Scientist: The target is a CATRA-Associated Small Protein domain-containing protein from an unclassified Actinomadura, possibly just one domain of it.

Target sequence: MPSTAGPRRARRKADMVLREVPGRELPADAWPRVAELVEALGRALGGPDPDAVLRAAAGLAAASAPRVTRIRGGDPPVPCPPAVRERVNVLVHELSRWDEAPAVPGADGGAGPGFAPGGARER

Starting minibinder: SRLEDDLLANLRTTTRNAFEKDPKALRKAMRAFDRAEKEARKRLAKGEDIRKVMRKFLRRLRRLLKKAGIDPKDIKAFMKKLRKQIRLVLD

A model of the two together, with the target as the first chain:
Amino acid sequence: MPSTAGPRRARRKADMVLREVPGRELPADAWPRVAELVEALGRALGGPDPDAVLRAAAGLAAASAPRVTRIRGGDPPVPCPPAVRERVNVLVHELSRWDEAPAVPGADGGAGPGFAPGGARER
Amino acid sequence: SRLEDDLLANLRTTTRNAFEKDPKALRKAMRAFDRAEKEARKRLAKGEDIRKVMRKFLRRLRRLLKKAGIDPKDIKAFMKKLRKQIRLVLD
């Protein structure tokens, strides 16, 4: 087991970061990059490497972090776009099903313990 | 290591985003970040523990931001965000 990230820990961090995204108000031009990073996290969650999940979650957290400086001018920050909110909700739901699933994966045996399943089944 | 490189890169992104709407503060914050990062990387190269290095990094960065004249309220909010990012990765 990699000492820096276990699969359950990486998924918890992903969950924490994802749940914060829908409540963000960010500059309009920040949302395309945030959307890309949500997708990158989704891909990492579907794969076998918990370190990739942690890296993607950390990258998303950095891109979606609230700004601290006062607005000098320019467009006001905007709420999370519906498409991004929908995608985040899907990923959060998949993560919650993983926490509820028994230790035995479906017929395919899964990619490895603790990673999101590649198939559509949840237990 | 990959973990150290990724952490510092994400903290740099957080710094750029935090001050992006104030060009003067952004320039000062990025210069302060570069100086603090250089020192942190030296300690990491010597094998110092990453948690200890990051505490020293935050202390140094805070001092540099204060010296640069960045608003104390912005420094406080910014440092809170960096600590959260570090805990996300290291905790």

Colleague: All structures and binding outcomes here are predictions from modelled complexes, not measurements.

Scientist: What does the binder mutation p.Asn10His do in the first round?

Colleague: Computed binding goes down sharply. Asn10, in the binder's first helix, rests against target Ala58 and Ala62, whereas the histidine variant has no reliable placement. The ring may fit poorly against that helical surface. The starting design remains the incumbent.

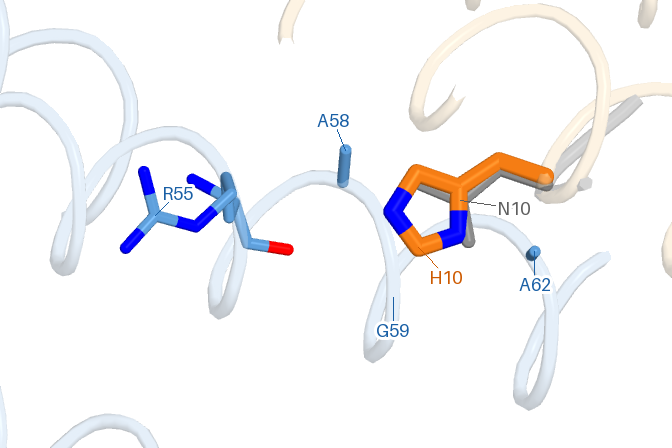
The p.Asn10His site beside target Arg55, Ala58, Gly59 and Ala62, with the old side chain gray, the new one orange and target residues blue. Only one of the repeated predictions is pictured each time, with dashes for its possible hydrogen bonds; the text follows the consensus of the predictions, so the two can differ.

Scientist: And p.Lys80Arg, in the fourth helix?

Colleague: The prediction is essentially unchanged, so lysine stays. Both side chains are positive and neither keeps contact with the target.

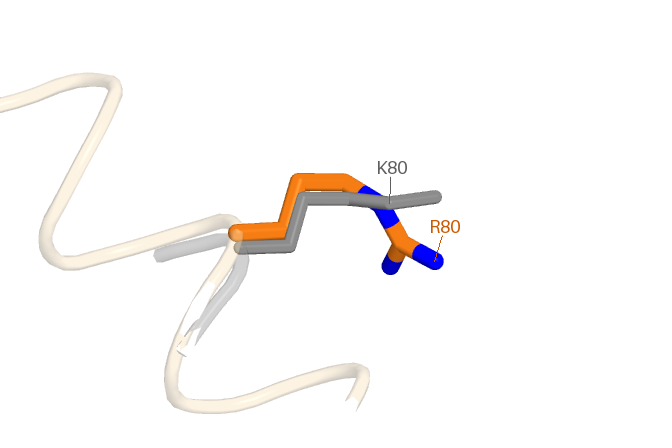
The p.Lys80Arg site, with no target residue near enough to draw.

Scientist: What about p.Asn10Glu, p.Glu20Lys and p.Gln85His together?

Colleague: They come out far behind in the prediction and are dropped. In the incumbent, the binder's loop residue Glu20 forms a salt bridge with target Arg67, while Asn10 and Gln85 flank target Ala62. Lysine could repel Arg67, but the variant's pose is uncertain and no mutation can be singled out.

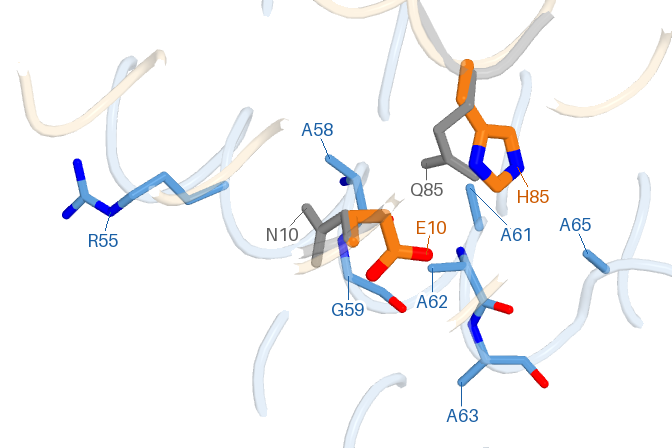
An overlay of p.Asn10Glu and p.Gln85His on the incumbent's pose, near target Ala58, Ala61 and Ala62.

Scientist: Suppose p.Asn10His comes with p.Glu20Ile and p.Phe78Tyr?

Colleague: That is expected to be a much weaker binder, again without a dependable pose, and is set aside. Isoleucine cannot pair with target Arg67, and tyrosine adds a hydroxyl where Phe78 grazes target Val68. Histidine alone already brings a large loss, so this says little about the other two.

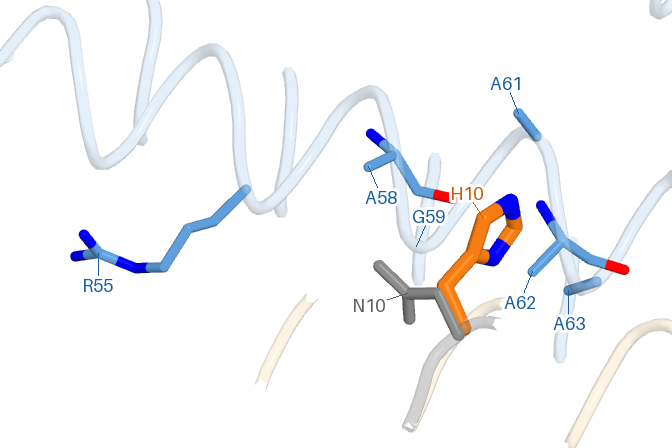
An overlay of p.Asn10His on the incumbent's pose, near target Ala58, Gly59 and Ala62.

Scientist: How do p.Thr15Val, p.Lys21Asp and p.Pro23Lys fare?

Colleague: The modelled interaction gets much weaker, so none is kept. The binder's loop residue Lys21 lies against target Pro27 and Ile71, and the shorter aspartate holds neither. Positions 15 and 23 have no lasting target contact before or after, though they might affect the binder's shape.

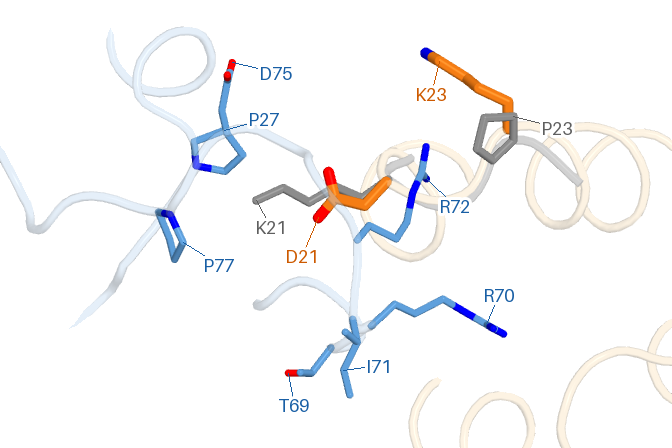
The p.Lys21Asp and p.Pro23Lys sites near target Pro27, Thr69 and Ile71.

Scientist: What happens with p.Asp71Tyr, p.Lys84Asn and p.Asp91Tyr?

Colleague: The calculation strongly disfavors them, and the incumbent stands. Binder Lys84 forms a salt bridge with target Glu20, despite sitting near positive Arg24, and neutral asparagine cannot replace it. Binder Asp91 shares a backbone hydrogen bond with target Arg9, while Asp71 has no steady partner. With no trustworthy new pose, the cause stays open.

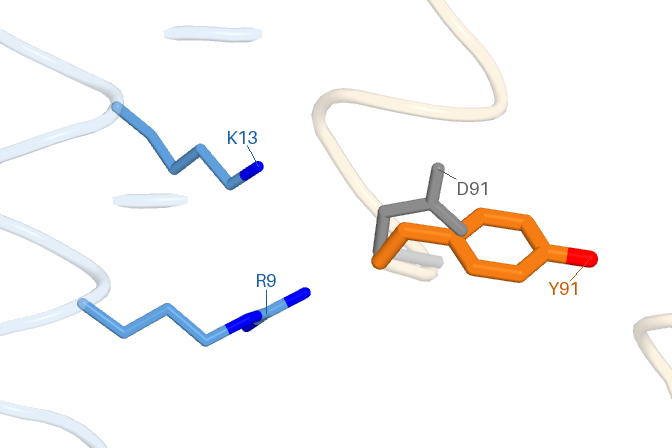
The p.Asp91Tyr site beside target Arg9 and Lys13.

Scientist: And p.Asn10Ala with p.Glu20Gln and p.Asp91Trp?

Colleague: Computed binding falls a long way, and these are discarded too. The variant cannot be placed with confidence. Alanine offers less surface to target Ala58 and Ala62, glutamine lacks the charge for Arg67, and tryptophan adds bulk near Arg9. Any of these could contribute.

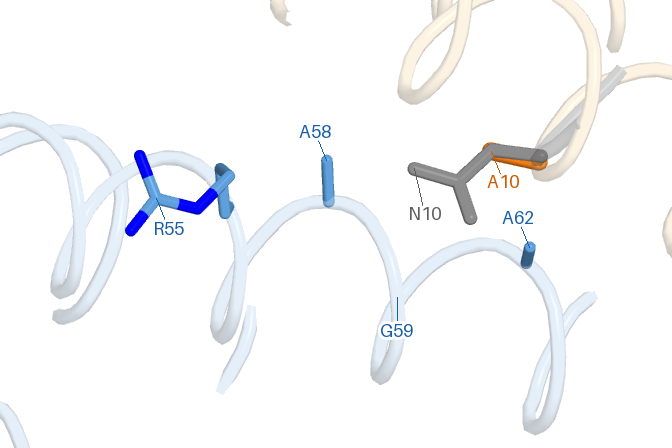
An overlay of p.Asn10Ala on the incumbent's pose, near target Ala58, Gly59 and Ala62.

Scientist: What does p.Phe78Leu do by itself?

Colleague: It comes out ahead in the prediction and becomes the incumbent. Both residues, in the fourth helix, only brush target Val68. Elsewhere, binder Thr13 loses contact with target Ala62, and binder Lys21 with Pro27. The contacts don't explain the gain, though leucine might let the binder's helices settle differently.

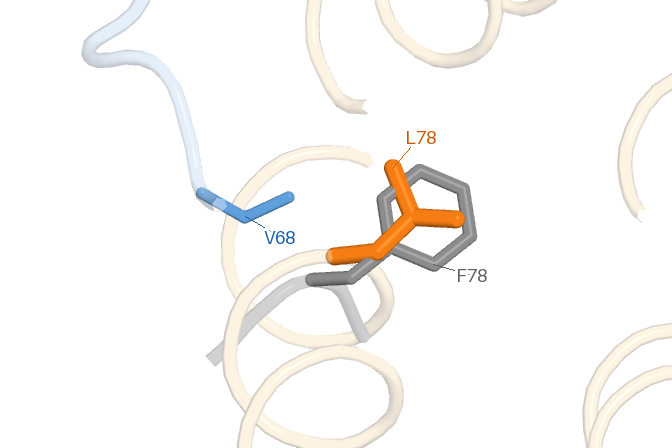
The p.Phe78Leu site beside target Val68.

Scientist: On that background, how about p.Ser1Trp, p.Asn10Trp and p.Phe19Leu?

Colleague: The set is heavily disfavored by the calculation and is not retained. Binder Ser1 has no regular partner, but Asn10 touches target Ala62 and Phe19 touches Val68. Tryptophan at 10 may crowd the target helix, although there is no reliable pose to show it.

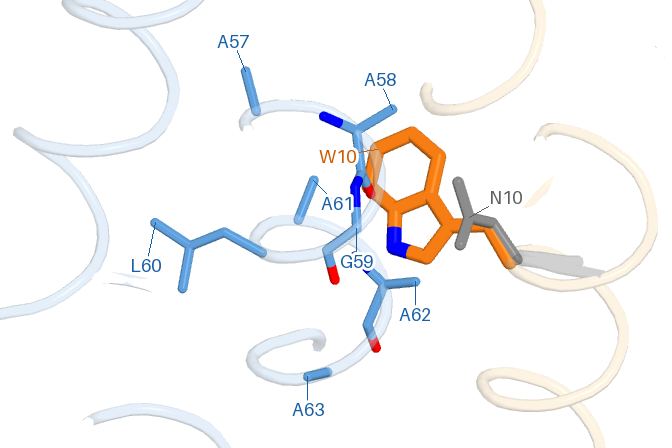
An overlay of p.Asn10Trp on the incumbent's pose, along target Ala57 to Ala63.

Scientist: And p.Asn10Arg alone?

Colleague: It is expected to be a far weaker binder, with no convincing pose to replace asparagine's contact with target Ala62. Asn10 stays. Larger, smaller and charged replacements all appear in heavy predicted losses, suggesting a need for asparagine's particular size and polarity, though only histidine and arginine are tested alone.

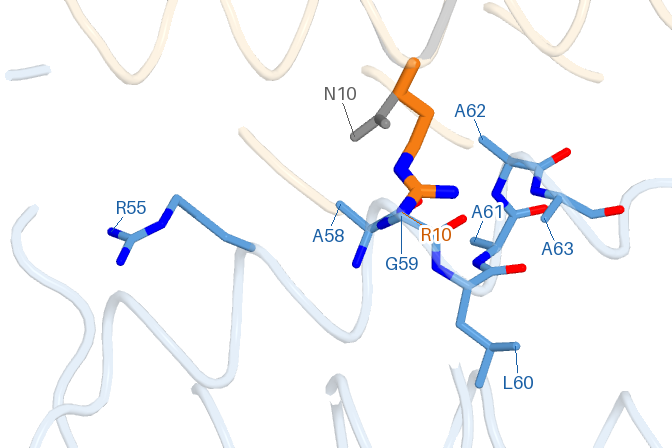
An overlay of p.Asn10Arg on the incumbent's pose, near target Arg55, Ala58 and Ala62.

Scientist: What follows from p.Asn17His, p.Asp74Arg and p.Val89Ala?

Colleague: The modelled interaction weakens greatly, so the incumbent holds. Binder Asn17 leans on target Arg67, Asp74 on Val68, and Val89 shares a backbone hydrogen bond with Arg9. Arginine at 74 might be repelled by this arginine-rich target loop, but the new pose is too uncertain to tell.

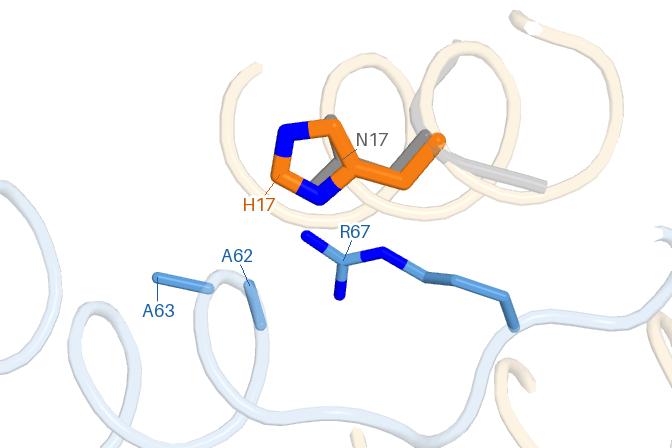
An overlay of p.Asn17His on the incumbent's pose, near target Ala62, Ala63 and Arg67.

Scientist: What about p.Leu88Val?

Colleague: It falls far behind in the prediction, and leucine is kept. Near the end of the fourth helix, Leu88 nestles against target Lys13, Val17 and Ala58, while the valine variant has no secure placement. Valine is hydrophobic too, but probably too short to span that patch, and its branching suits helices less well.

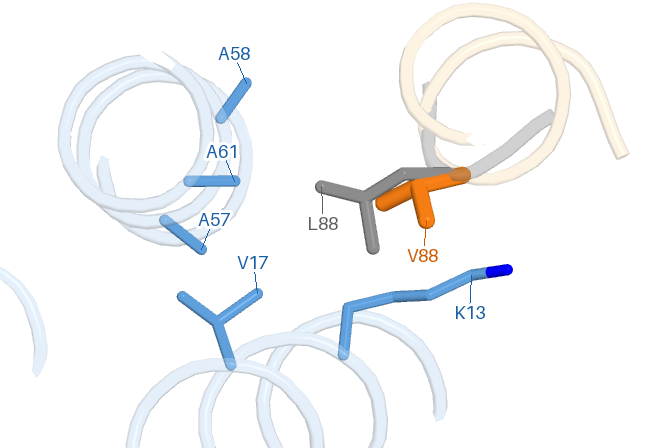
An overlay of p.Leu88Val on the incumbent's pose, near target Lys13, Val17 and Ala58.

Scientist: How does the round with p.Thr14Ile, p.Leu61Val and p.Gln85Phe go?

Colleague: Computed binding goes up, and all three enter the incumbent. Binder Thr14 only skims target Ala62 and Ala65, whereas isoleucine sits against Ala62. Phenylalanine extends Gln85's contact with Ala62 to target Ala58 and Ala61. Binder position 61, in the third helix, stays off the interface.

Covering those alanines with nonpolar side chains plausibly helps, but the credit is shared. Binder Asp74 also gains a salt bridge with target Arg70, while binder Asp6 loses one with Arg55, Ala18 loses a backbone hydrogen bond with Thr69, and Phe19 leaves Val68.

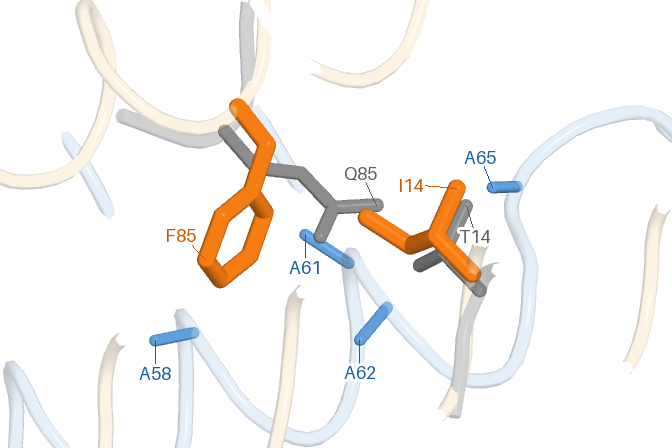
The p.Gln85Phe and p.Thr14Ile sites beside target Ala58, Ala61, Ala62 and Ala65.

Scientist: And p.Asn17Gln?

Colleague: Computed binding holds level, so asparagine remains. The longer glutamine keeps the contact with target Arg67 and adds a hydrogen bond to the backbone of Ala62. That bond may merely replace one made with water.

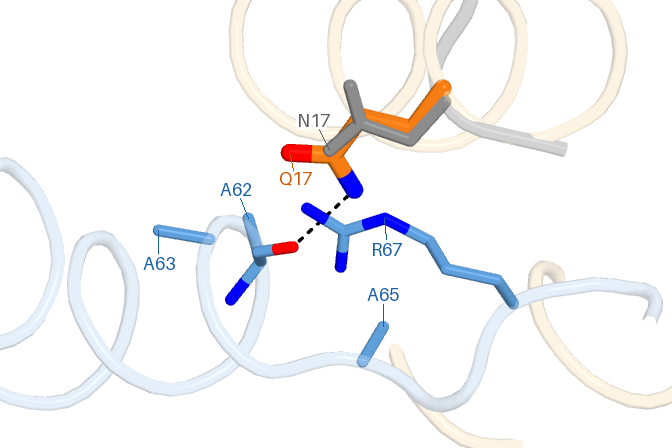
The p.Asn17Gln site beside target Ala62, Ala63, Ala65 and Arg67.

Scientist: What does p.Lys81Leu do?

Colleague: The modelled interaction gets stronger, and this becomes the incumbent. From the fourth helix, both side chains lie against target Pro66. The partner is unchanged, so the likely reason is chemical: leucine suits the nonpolar proline ring and removes a positive charge near target Arg67.

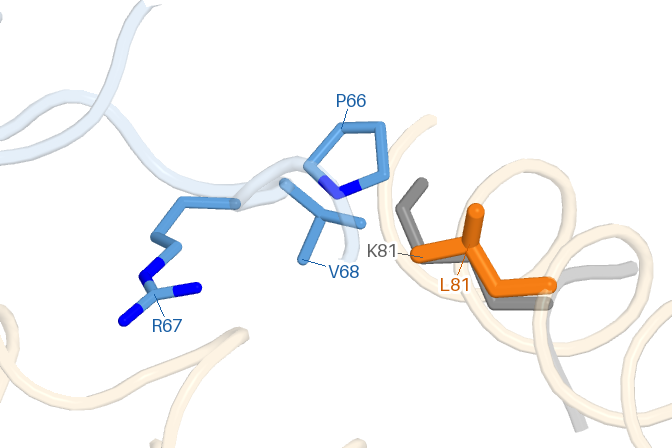
The p.Lys81Leu site beside target Pro66, Arg67 and Val68.

Scientist: How about p.Ala18Met, p.Asp74Asn and p.Leu88Phe?

Colleague: They draw even in the prediction and are not adopted. Phenylalanine keeps target Lys13 and trades Val17 for Met16, Ala57, Ala58 and Ala61, while binder Lys21 gains a salt bridge with target Asp29. Methionine touches target Thr69 but gives up Ala18's backbone hydrogen bonds to it and the contact with Val68. Asparagine also leaves Val68, scarcely reaching Thr69 and Arg70. Gains and losses may cancel.

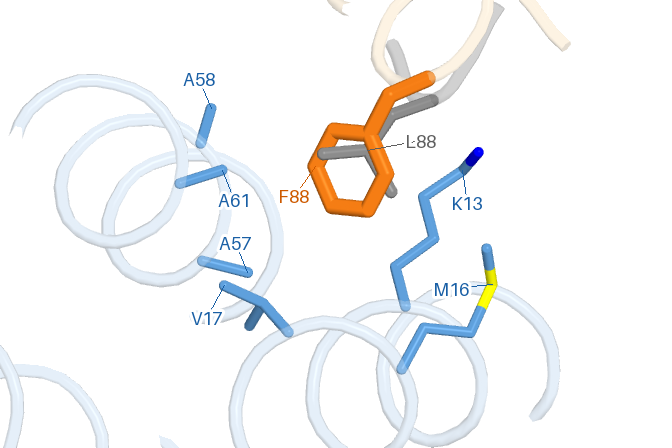
The p.Leu88Phe site among target Lys13, Met16, Val17, Ala57, Ala58 and Ala61.

Scientist: And p.Leu88Phe with p.Arg2Ser and p.Lys21Asp?

Colleague: The calculation shows no real preference, so the incumbent stays. Phenylalanine again spreads to target Met16, Ala57 and Ala58. Serine drops binder Arg2's contact with target Arg55, which now pairs with binder Asp6. Binder Asn17 moves from Arg67 to hydrogen bonds with the target backbone at Ala62 and Ala63.

Aspartate at 21 exchanges target Ile71 for a salt bridge with Arg67 and a hydrogen bond to Thr69. It finds no partner in the earlier combination, so its role seems to depend on context.

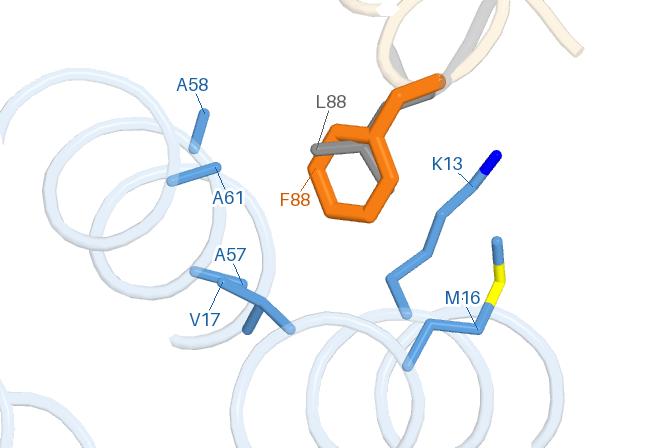
The p.Leu88Phe site near target Lys13, Met16, Ala57 and Ala58.

Scientist: What about p.Arg2Ser alone?

Colleague: The modelled interaction stays much the same, and arginine is retained. Binder Arg2 touches target Arg55 but brings like charges together, whereas serine does neither. The lost packing may offset the relieved repulsion.

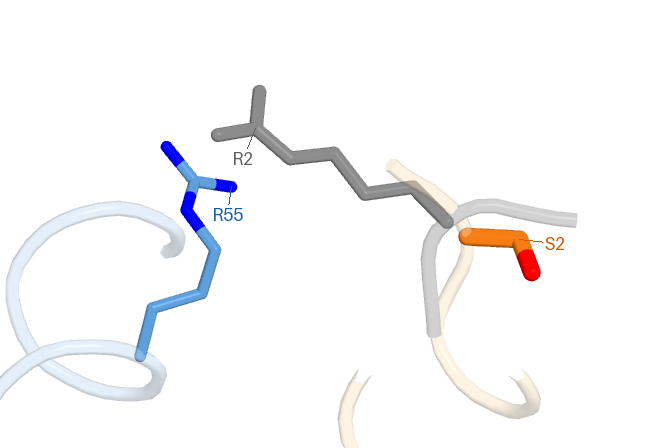
The p.Arg2Ser site beside target Arg55.

Scientist: Which design is best overall?

Colleague: The one carrying p.Thr14Ile, p.Leu61Val, p.Phe78Leu, p.Lys81Leu and p.Gln85Phe. It is expected to be a much stronger binder than the start, and its interface is modelled with confidence.

Final sequence: SRLEDDLLANLRTITRNAFEKDPKALRKAMRAFDRAEKEARKRLAKGEDIRKVMRKFLRRVRRLLKKAGIDPKDIKALMKLLRKFIRLVLD

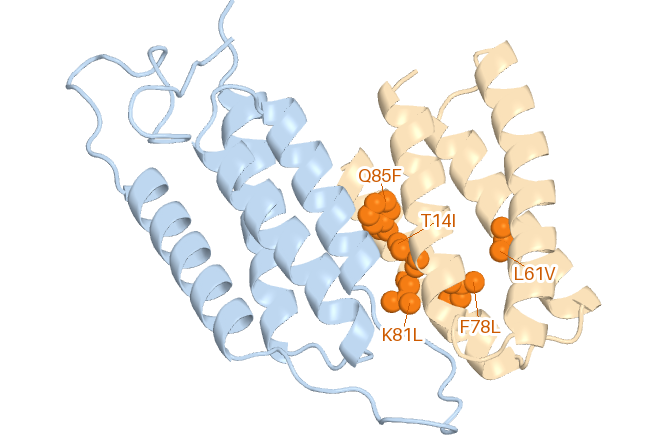
The final complex, with the target pale blue, the binder pale orange and side chains that differ from the start as orange spheres.

Scientist: So what does this target want from a binder?

Colleague: The predictions favor nonpolar cover from the binder's first and fourth helices. Ile14 and Phe85, introduced together, cover the target's alanine patch around Ala62, and Leu81 meets Pro66. Position 88 seems to need a hydrophobic side chain long enough to reach around target Lys13, with leucine sufficient and phenylalanine tolerated in combinations. Leucine is preferred to phenylalanine at 78, for unclear reasons.

Around that, they favor keeping binder Asn10 against target Ala62. The best model also retains binder Ala18's backbone bonds with target Thr69 and the salt bridges from binder Glu20 to target Arg67 and binder Lys84 to target Glu20, though none is tested in isolation. The clearest things to avoid are histidine or arginine at 10 and valine at 88, and an extra polar contact does not by itself promise stronger computed binding.